Side-chain swaps in a minibinder against asparagine synthase

The target was the glutamine-hydrolyzing asparagine synthase of an Acidobacteriota bacterium, possibly a single domain of it: MCGIFGIVARRGRVSPALLEKSTRSLAHRGPDDSGMAIIDNGAEPYQIGLAHTRLSIIDLSPLGHQPMHDASTGNWIVFNGEIYNYRELRGELVSAGIEFKSQSDTEVMLAAYRVWGEGFLLRLRGMFAFGLWDARQKRLLLVRDPMGIKPLYYYQASDNFLFASEVRTLLQTDMVPRKIDATGALSYLTFGSVGRSTCSSARACGHVGERFRQGPRILEHHPIFFKSIEEG

The starting design was an 80-residue minibinder: MKFIYINMAKDEKDLREKFKEVLKQQFGDDKELIKFYEDRVPFKKGSEGEIDNIVSYEIRPGDKDNPYVLTVTITDKPKR

In silico complex, binder last:
Amino acid sequence: MCGIFGIVARRGRVSPALLEKSTRSLAHRGPDDSGMAIIDNGAEPYQIGLAHTRLSIIDLSPLGHQPMHDASTGNWIVFNGEIYNYRELRGELVSAGIEFKSQSDTEVMLAAYRVWGEGFLLRLRGMFAFGLWDARQKRLLLVRDPMGIKPLYYYQASDNFLFASEVRTLLQTDMVPRKIDATGALSYLTFGSVGRSTCSSARACGHVGERFRQGPRILEHHPIFFKSIEEG
Amino acid sequence: MKFIYINMAKDEKDLREKFKEVLKQQFGDDKELIKFYEDRVPFKKGSEGEIDNIVSYEIRPGDKDNPYVLTVTITDKPKR
């Protein structure tokens, strides 16, 4: 059982204390391993914060520790799930000349994205929710498996974009209204289990409509292209 | 470019392992380099330091389940 959290601070700093608090909010799933990272990309106005927790009942390989960094691309991932065909994908990637440093399925995800771009999503078989920061394109991808088995919630505040495995983790940031008087805002917080969201589709990515039930559910967030929106 | 790694740790042994994991993830399994940095950290609560212009650290008190919070900052220099 794992938990993920992330924040894109469009024009500010990611607070280490916020990441620590979010990690503790997720630690009831398993307090035995956690990690956090802040990506400060120099002259860019934004920062990315990522956090991950996992239960220690299963072997805690150090090379599977998350957030995981692909140093060759600058990409980062926080991943909750199980990829049933990761060994097959690994074999294809090795045949394409990729060298792996670990046995982790998470490393396979990063390598697959590096080689196949978004096309790697069509190759995945499993239960998953993840956030992937693409450093070259300067965007965050949020992805859920087609069945929506693993939870993933998100919220776009004024200067911060947030995602987490649990709604409670988002609420404790004090960046999300606790009483939701707009149907769209509530859909953001609970969207991970339903097919369609009227607010999230309109703000951060193209509308997925009813047809996203046939493939992975994807949301893109571009901090550079995000304008200041007076929506509160 | 700067990468800030934050890890909670249960004891000094775990703290040392988390520090080495950050270095391995960032620099690969360069045992001499990892030992160079490891030897320069006291691994005590309340300590902090800039080992060189690339690696710095801070070790703070955590909570009862994880008494240590390790921050490792890696400053990536422009390549030649």

All structures here were computer models, and the effects on binding were predicted from them, not measured.

The first candidate, K18N, was predicted to reduce affinity. In the starting design, which served as the template, K18 on the binder's first helix formed a salt bridge with target D33 and lay against target H65. With asparagine there, the complex could not be modelled with confidence. A shorter, uncharged side chain presumably could not replace that ion pair.

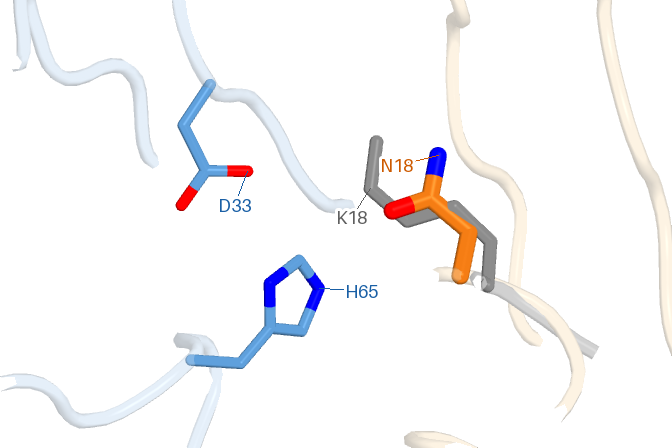
K18N beside target D33 and H65, with the old side chain in gray, the new one in orange and the target's residues in blue. Dashes in these pictures mark polar contacts in a single prediction; the text follows the consensus of the predictions, so the two can differ.

After K18A, predicted affinity was lower than the template's. Again no reliable binding arrangement emerged. Since neither a polar amide nor a methyl group could stand in for lysine, the position seemed to need its reach toward target H65, its positive charge for D33, or both.

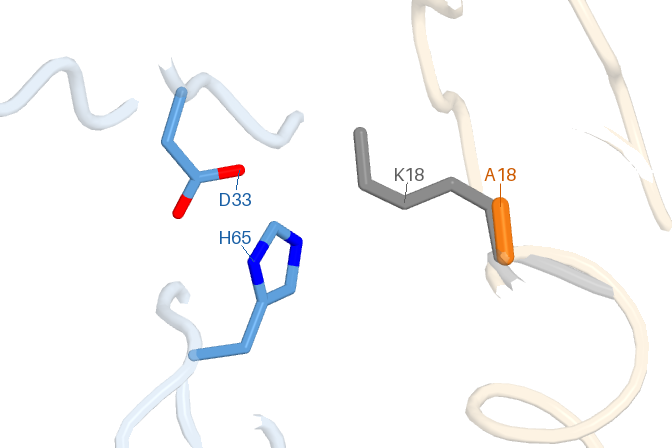
K18A laid onto the earlier design's pose, with target D33 and H65.

I6Y loosened the binder's modelled hold on the target. I6, in the binder's first strand, had hydrogen-bonded backbone to backbone with target M36 while its side chain rested on M36 and P16. The variant's placement was uncertain, but a tyrosine ring may have been too bulky for a nonpolar patch that suited isoleucine.

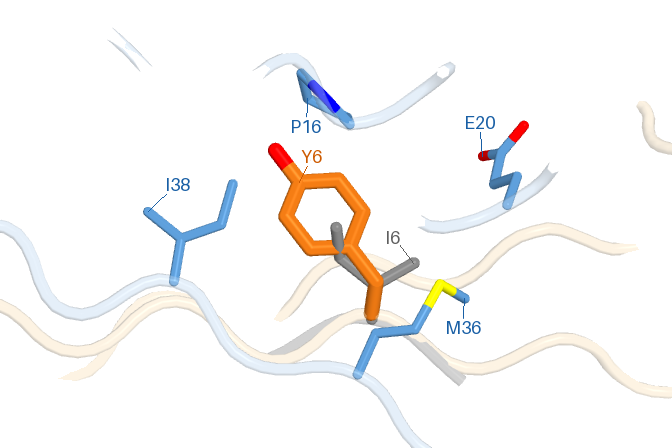
I6Y with target P16, E20, M36 and I38.

With K2T, Q25H and D63G together, expected binding was worse than the template's. Binder K2 had lain against target D40 and shared a backbone hydrogen bond with it. On the binder's first helix, Q25 had grazed target H65, P67, M68, H69 and W76, while binder D63, in a loop, had just brushed target R24. The model gave no dependable complex, and no single swap could be blamed.

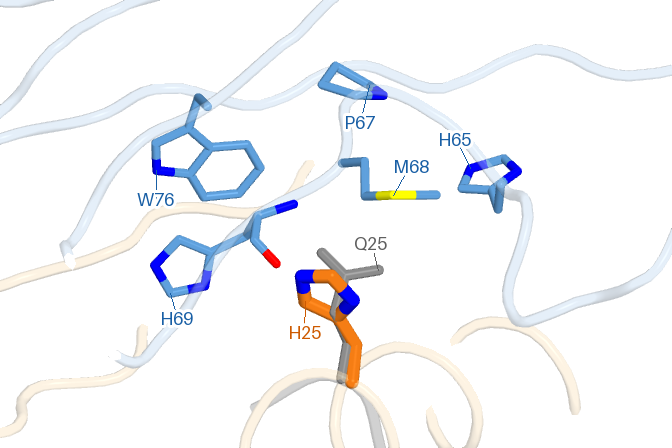
Q25H with target H65, P67, M68, H69 and W76.

The combination of M8Y, Q25E and P67G was computed to be detrimental to binding. Binder M8, in the first strand, had nestled against target E20, T23 and M36, whereas the binder's loop residue P67 had no lasting contact. This variant also failed to dock convincingly. Crowding at position 8, a new charge at 25 or a floppier loop could each have contributed.

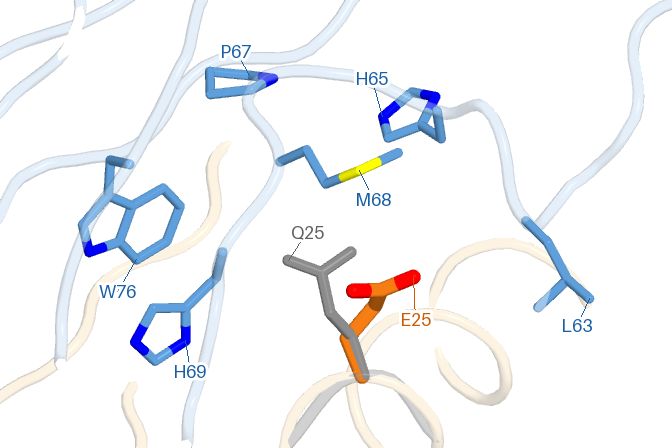
Q25E laid onto the earlier design's pose, with target L63, H65, P67, M68, H69 and W76.

Predicted affinity after I4T, E32K and N53D improved. Binder T4 kept both the backbone hydrogen bond and the packing that isoleucine had made with target I38, perhaps because both side chains are beta-branched and comfortable in a strand. Binder positions 32, in the second helix, and 53, in a loop, had no steady contact before or after. Elsewhere, binder D63 gained a salt bridge with target R24, which may have helped, though the gain could not be assigned to one swap. All three went into the new template.

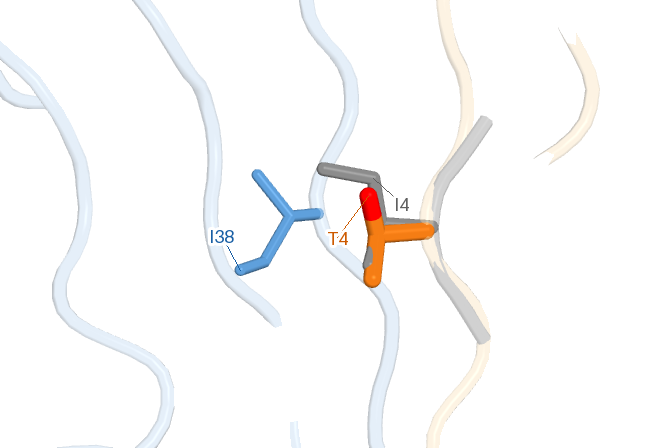
I4T beside target I38.

The next candidate, K10E, was classed as affinity-reducing in the prediction. The lysine, in a binder loop, had only skimmed target D32, and the glutamate found no steady partner. So light a contact explained little, although putting a negative charge near an aspartate was plausibly unfavorable.

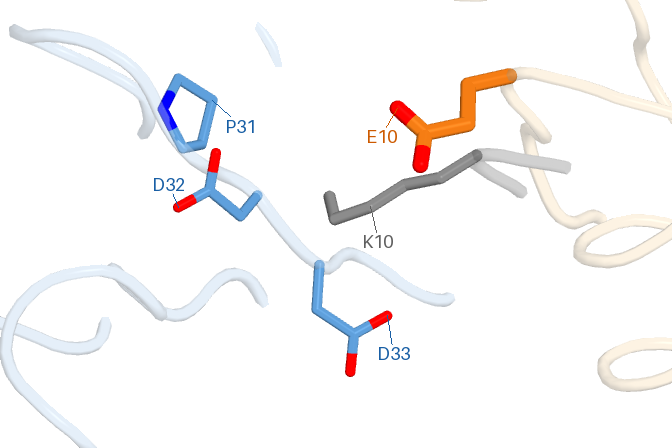
K10E with target P31, D32 and D33.

After Q25D, computed affinity was far lower. In this template, binder Q25 hydrogen-bonded to the backbone of target H69; with aspartate, the binder had no trustworthy position on the target. Aspartate is shorter, is charged and lacks the amide's hydrogen-bond donor, any of which might have mattered. The earlier histidine and glutamate candidates were consistent with a preference for glutamine, though both carried other swaps.

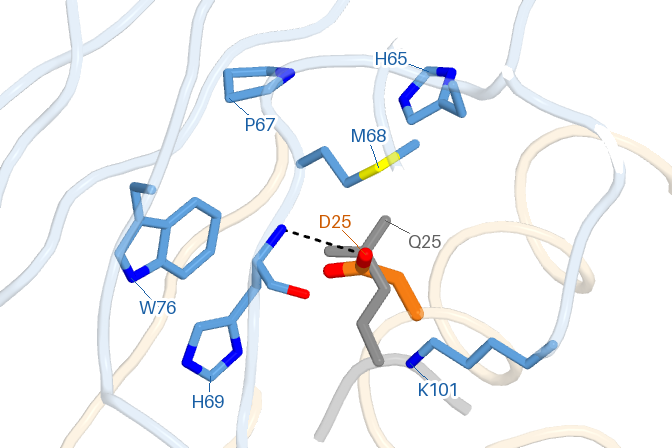
Q25D with target H65, P67, M68, H69, W76 and K101.

K2F, F3L and R60Y together left the predicted hold on the target much looser. Binder K2 had made its backbone bond to target D40, though it also sat near the like charge of target R13. Binder F3 had packed against target I39, H69 and W76, and R60, on the binder's third strand, had formed a salt bridge with target E20. No credible complex was obtained. Giving up a ring and an ion pair at once was a likely cause, but their shares could not be separated.

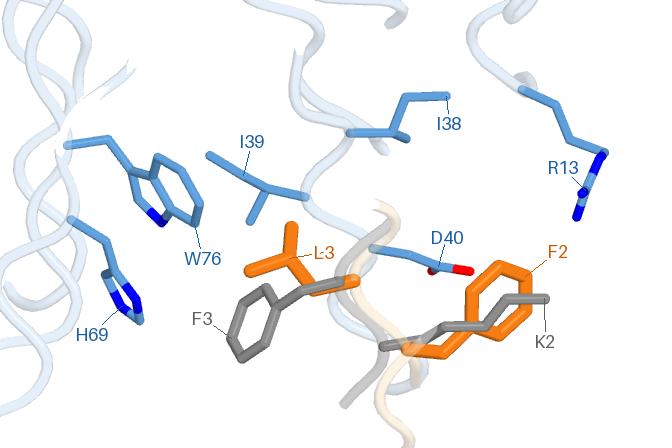
F3L and K2F laid onto the earlier design's pose, with target R13, I38, I39, D40, H69 and W76.

Modelled binding after M1T was far better than the template's. At the start of the binder's first strand, threonine rested against target N41 just as methionine had, so the contacts did not explain the size of the gain. A small, polar, strand-favoring residue may simply have suited this end better than a long, flexible one. M1T was carried forward.

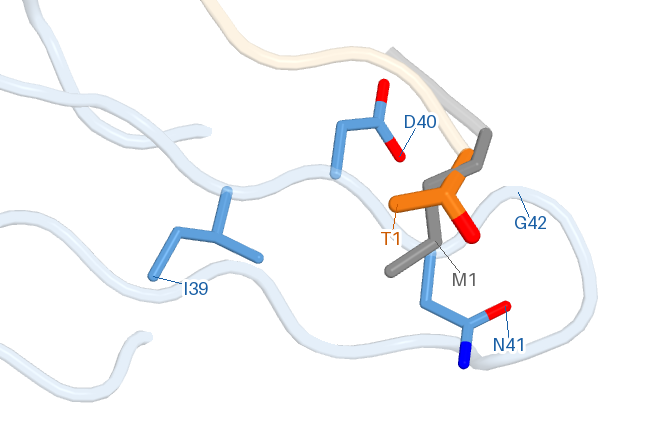
M1T with target I39, D40, N41 and G42.

As far as predicted binding went, F3Y was beneficial. The binder's tyrosine lay against target I39, H69 and W76, the same partners that phenylalanine had. Its hydroxyl made no identified hydrogen bond, so the reason was unclear, although a ring with a polar tip may have matched this partly polar surface better. Y3 joined the template.

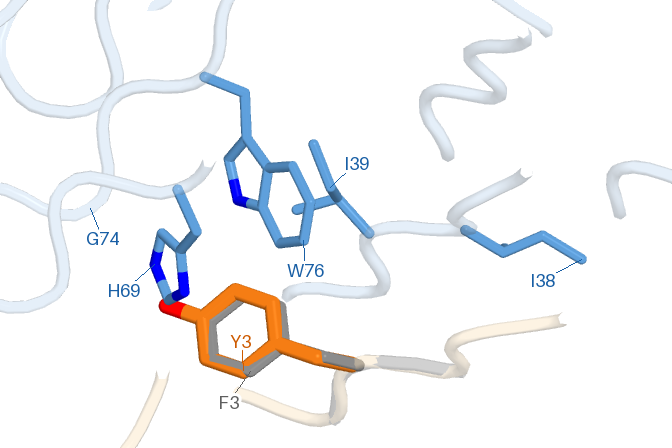
F3Y with target I38, I39, H69, G74 and W76.

Expected affinity after K2E was reduced. The binder kept its backbone hydrogen bond to target D40, but the glutamate now put a negative charge close to that aspartate. With the strand pairing intact, repulsion between the side chains was the likeliest explanation.

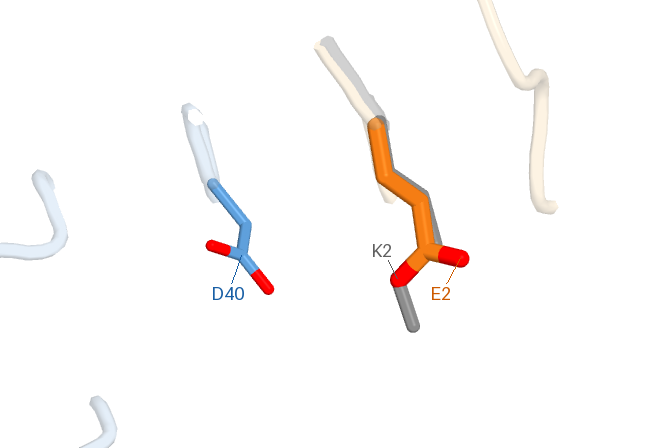
K2E beside target D40.

A candidate combining Y3L, M8E and G49T was predicted to be strongly affinity-reducing. Binder L3 still met target I39 and W76 but no longer touched H69. Binder E8 traded methionine's packing on target E20 and M36 for a hydrogen bond to target S34, and position 49, in the binder's second strand, had no steady contact either way. Binder T1 also lost target N41, and Q25 lost a hydrogen bond to the backbone of target H65. Poorer packing along the first strand probably mattered, though no swap was tested alone.

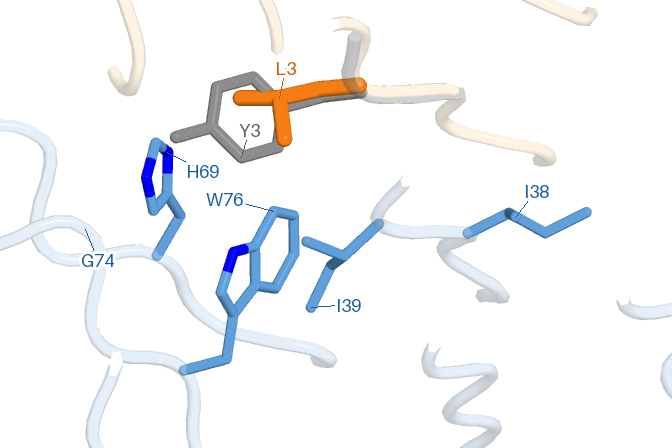
Y3L with target I38, I39, H69, G74 and W76.

After E21Q, modelled affinity was about the same. On the binder's first helix, glutamate had leaned on target H65; glutamine kept that contact and added packing and a hydrogen bond to the backbone of target P62. However, binder Q25 lost its bond to the H65 backbone, so gain and loss may have cancelled. The template kept E21.

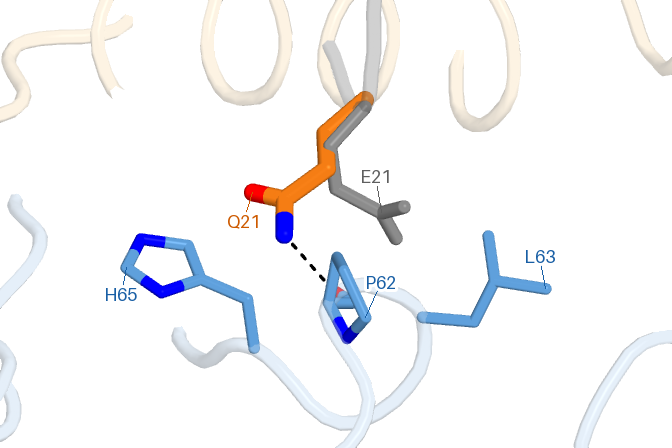
E21Q with target P62, L63 and H65.

Y3S left the binder's computed grip looser than the template's. Serine touched only target W76, giving up I39 and H69, and binder T1 lost its contact with target N41. A new hydrogen bond from binder Q25 to the backbone of target P67 apparently did not compensate. A hydroxyl alone was not enough here, suggesting that the ring supplied the useful packing.

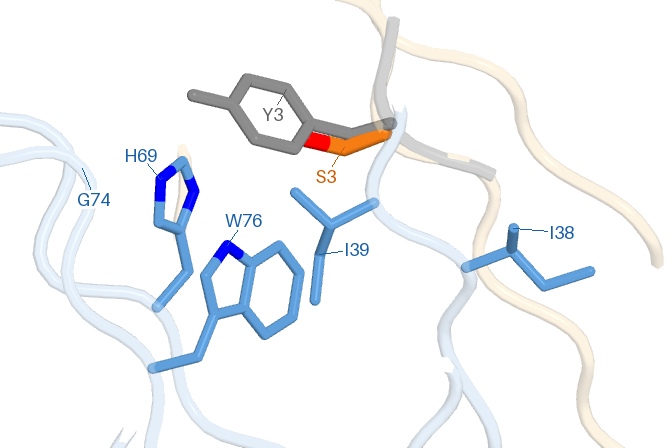
Y3S with target I38, I39, H69, G74 and W76.

The best design thus carried M1T, F3Y, I4T, E32K and N53D. It had a confidently modelled interface and was predicted to bind far better than the starting design: TKYTYINMAKDEKDLREKFKEVLKQQFGDDKKLIKFYEDRVPFKKGSEGEIDDIVSYEIRPGDKDNPYVLTVTITDKPKR

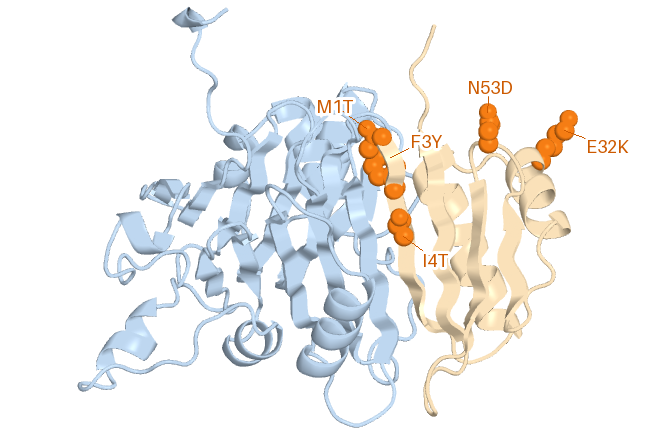
The final complex, with the target in pale blue, the binder in pale orange and the side chains that differ from the start as orange spheres.

For this target, the predictions favored a binder strand paired through the backbone at positions 2, 4 and 6 with target D40, I38 and M36. Along it, they favored threonine at 1 against target N41 and an aromatic ring at 3, preferably tyrosine, across target I39, H69 and W76. Isoleucine at 6 and methionine at 8 covered target M36, and threonine was accommodated at 4. Binder Y5 and N7, never varied, hydrogen-bonded to target H69 and H65 in the final model.

Beside that strand, the predictions favored lysine at binder position 18 for target D33 and glutamine at 25 for the backbone of target H65 and H69, while 21 accepted glutamate or glutamine. Binder R60 paired with target E20, though it was never changed alone. The things to avoid, by these models, were acidic side chains at binder positions 2, 10 and 25, a short neutral one at 18, a bulky tyrosine at 6 and loss of the ring at 3.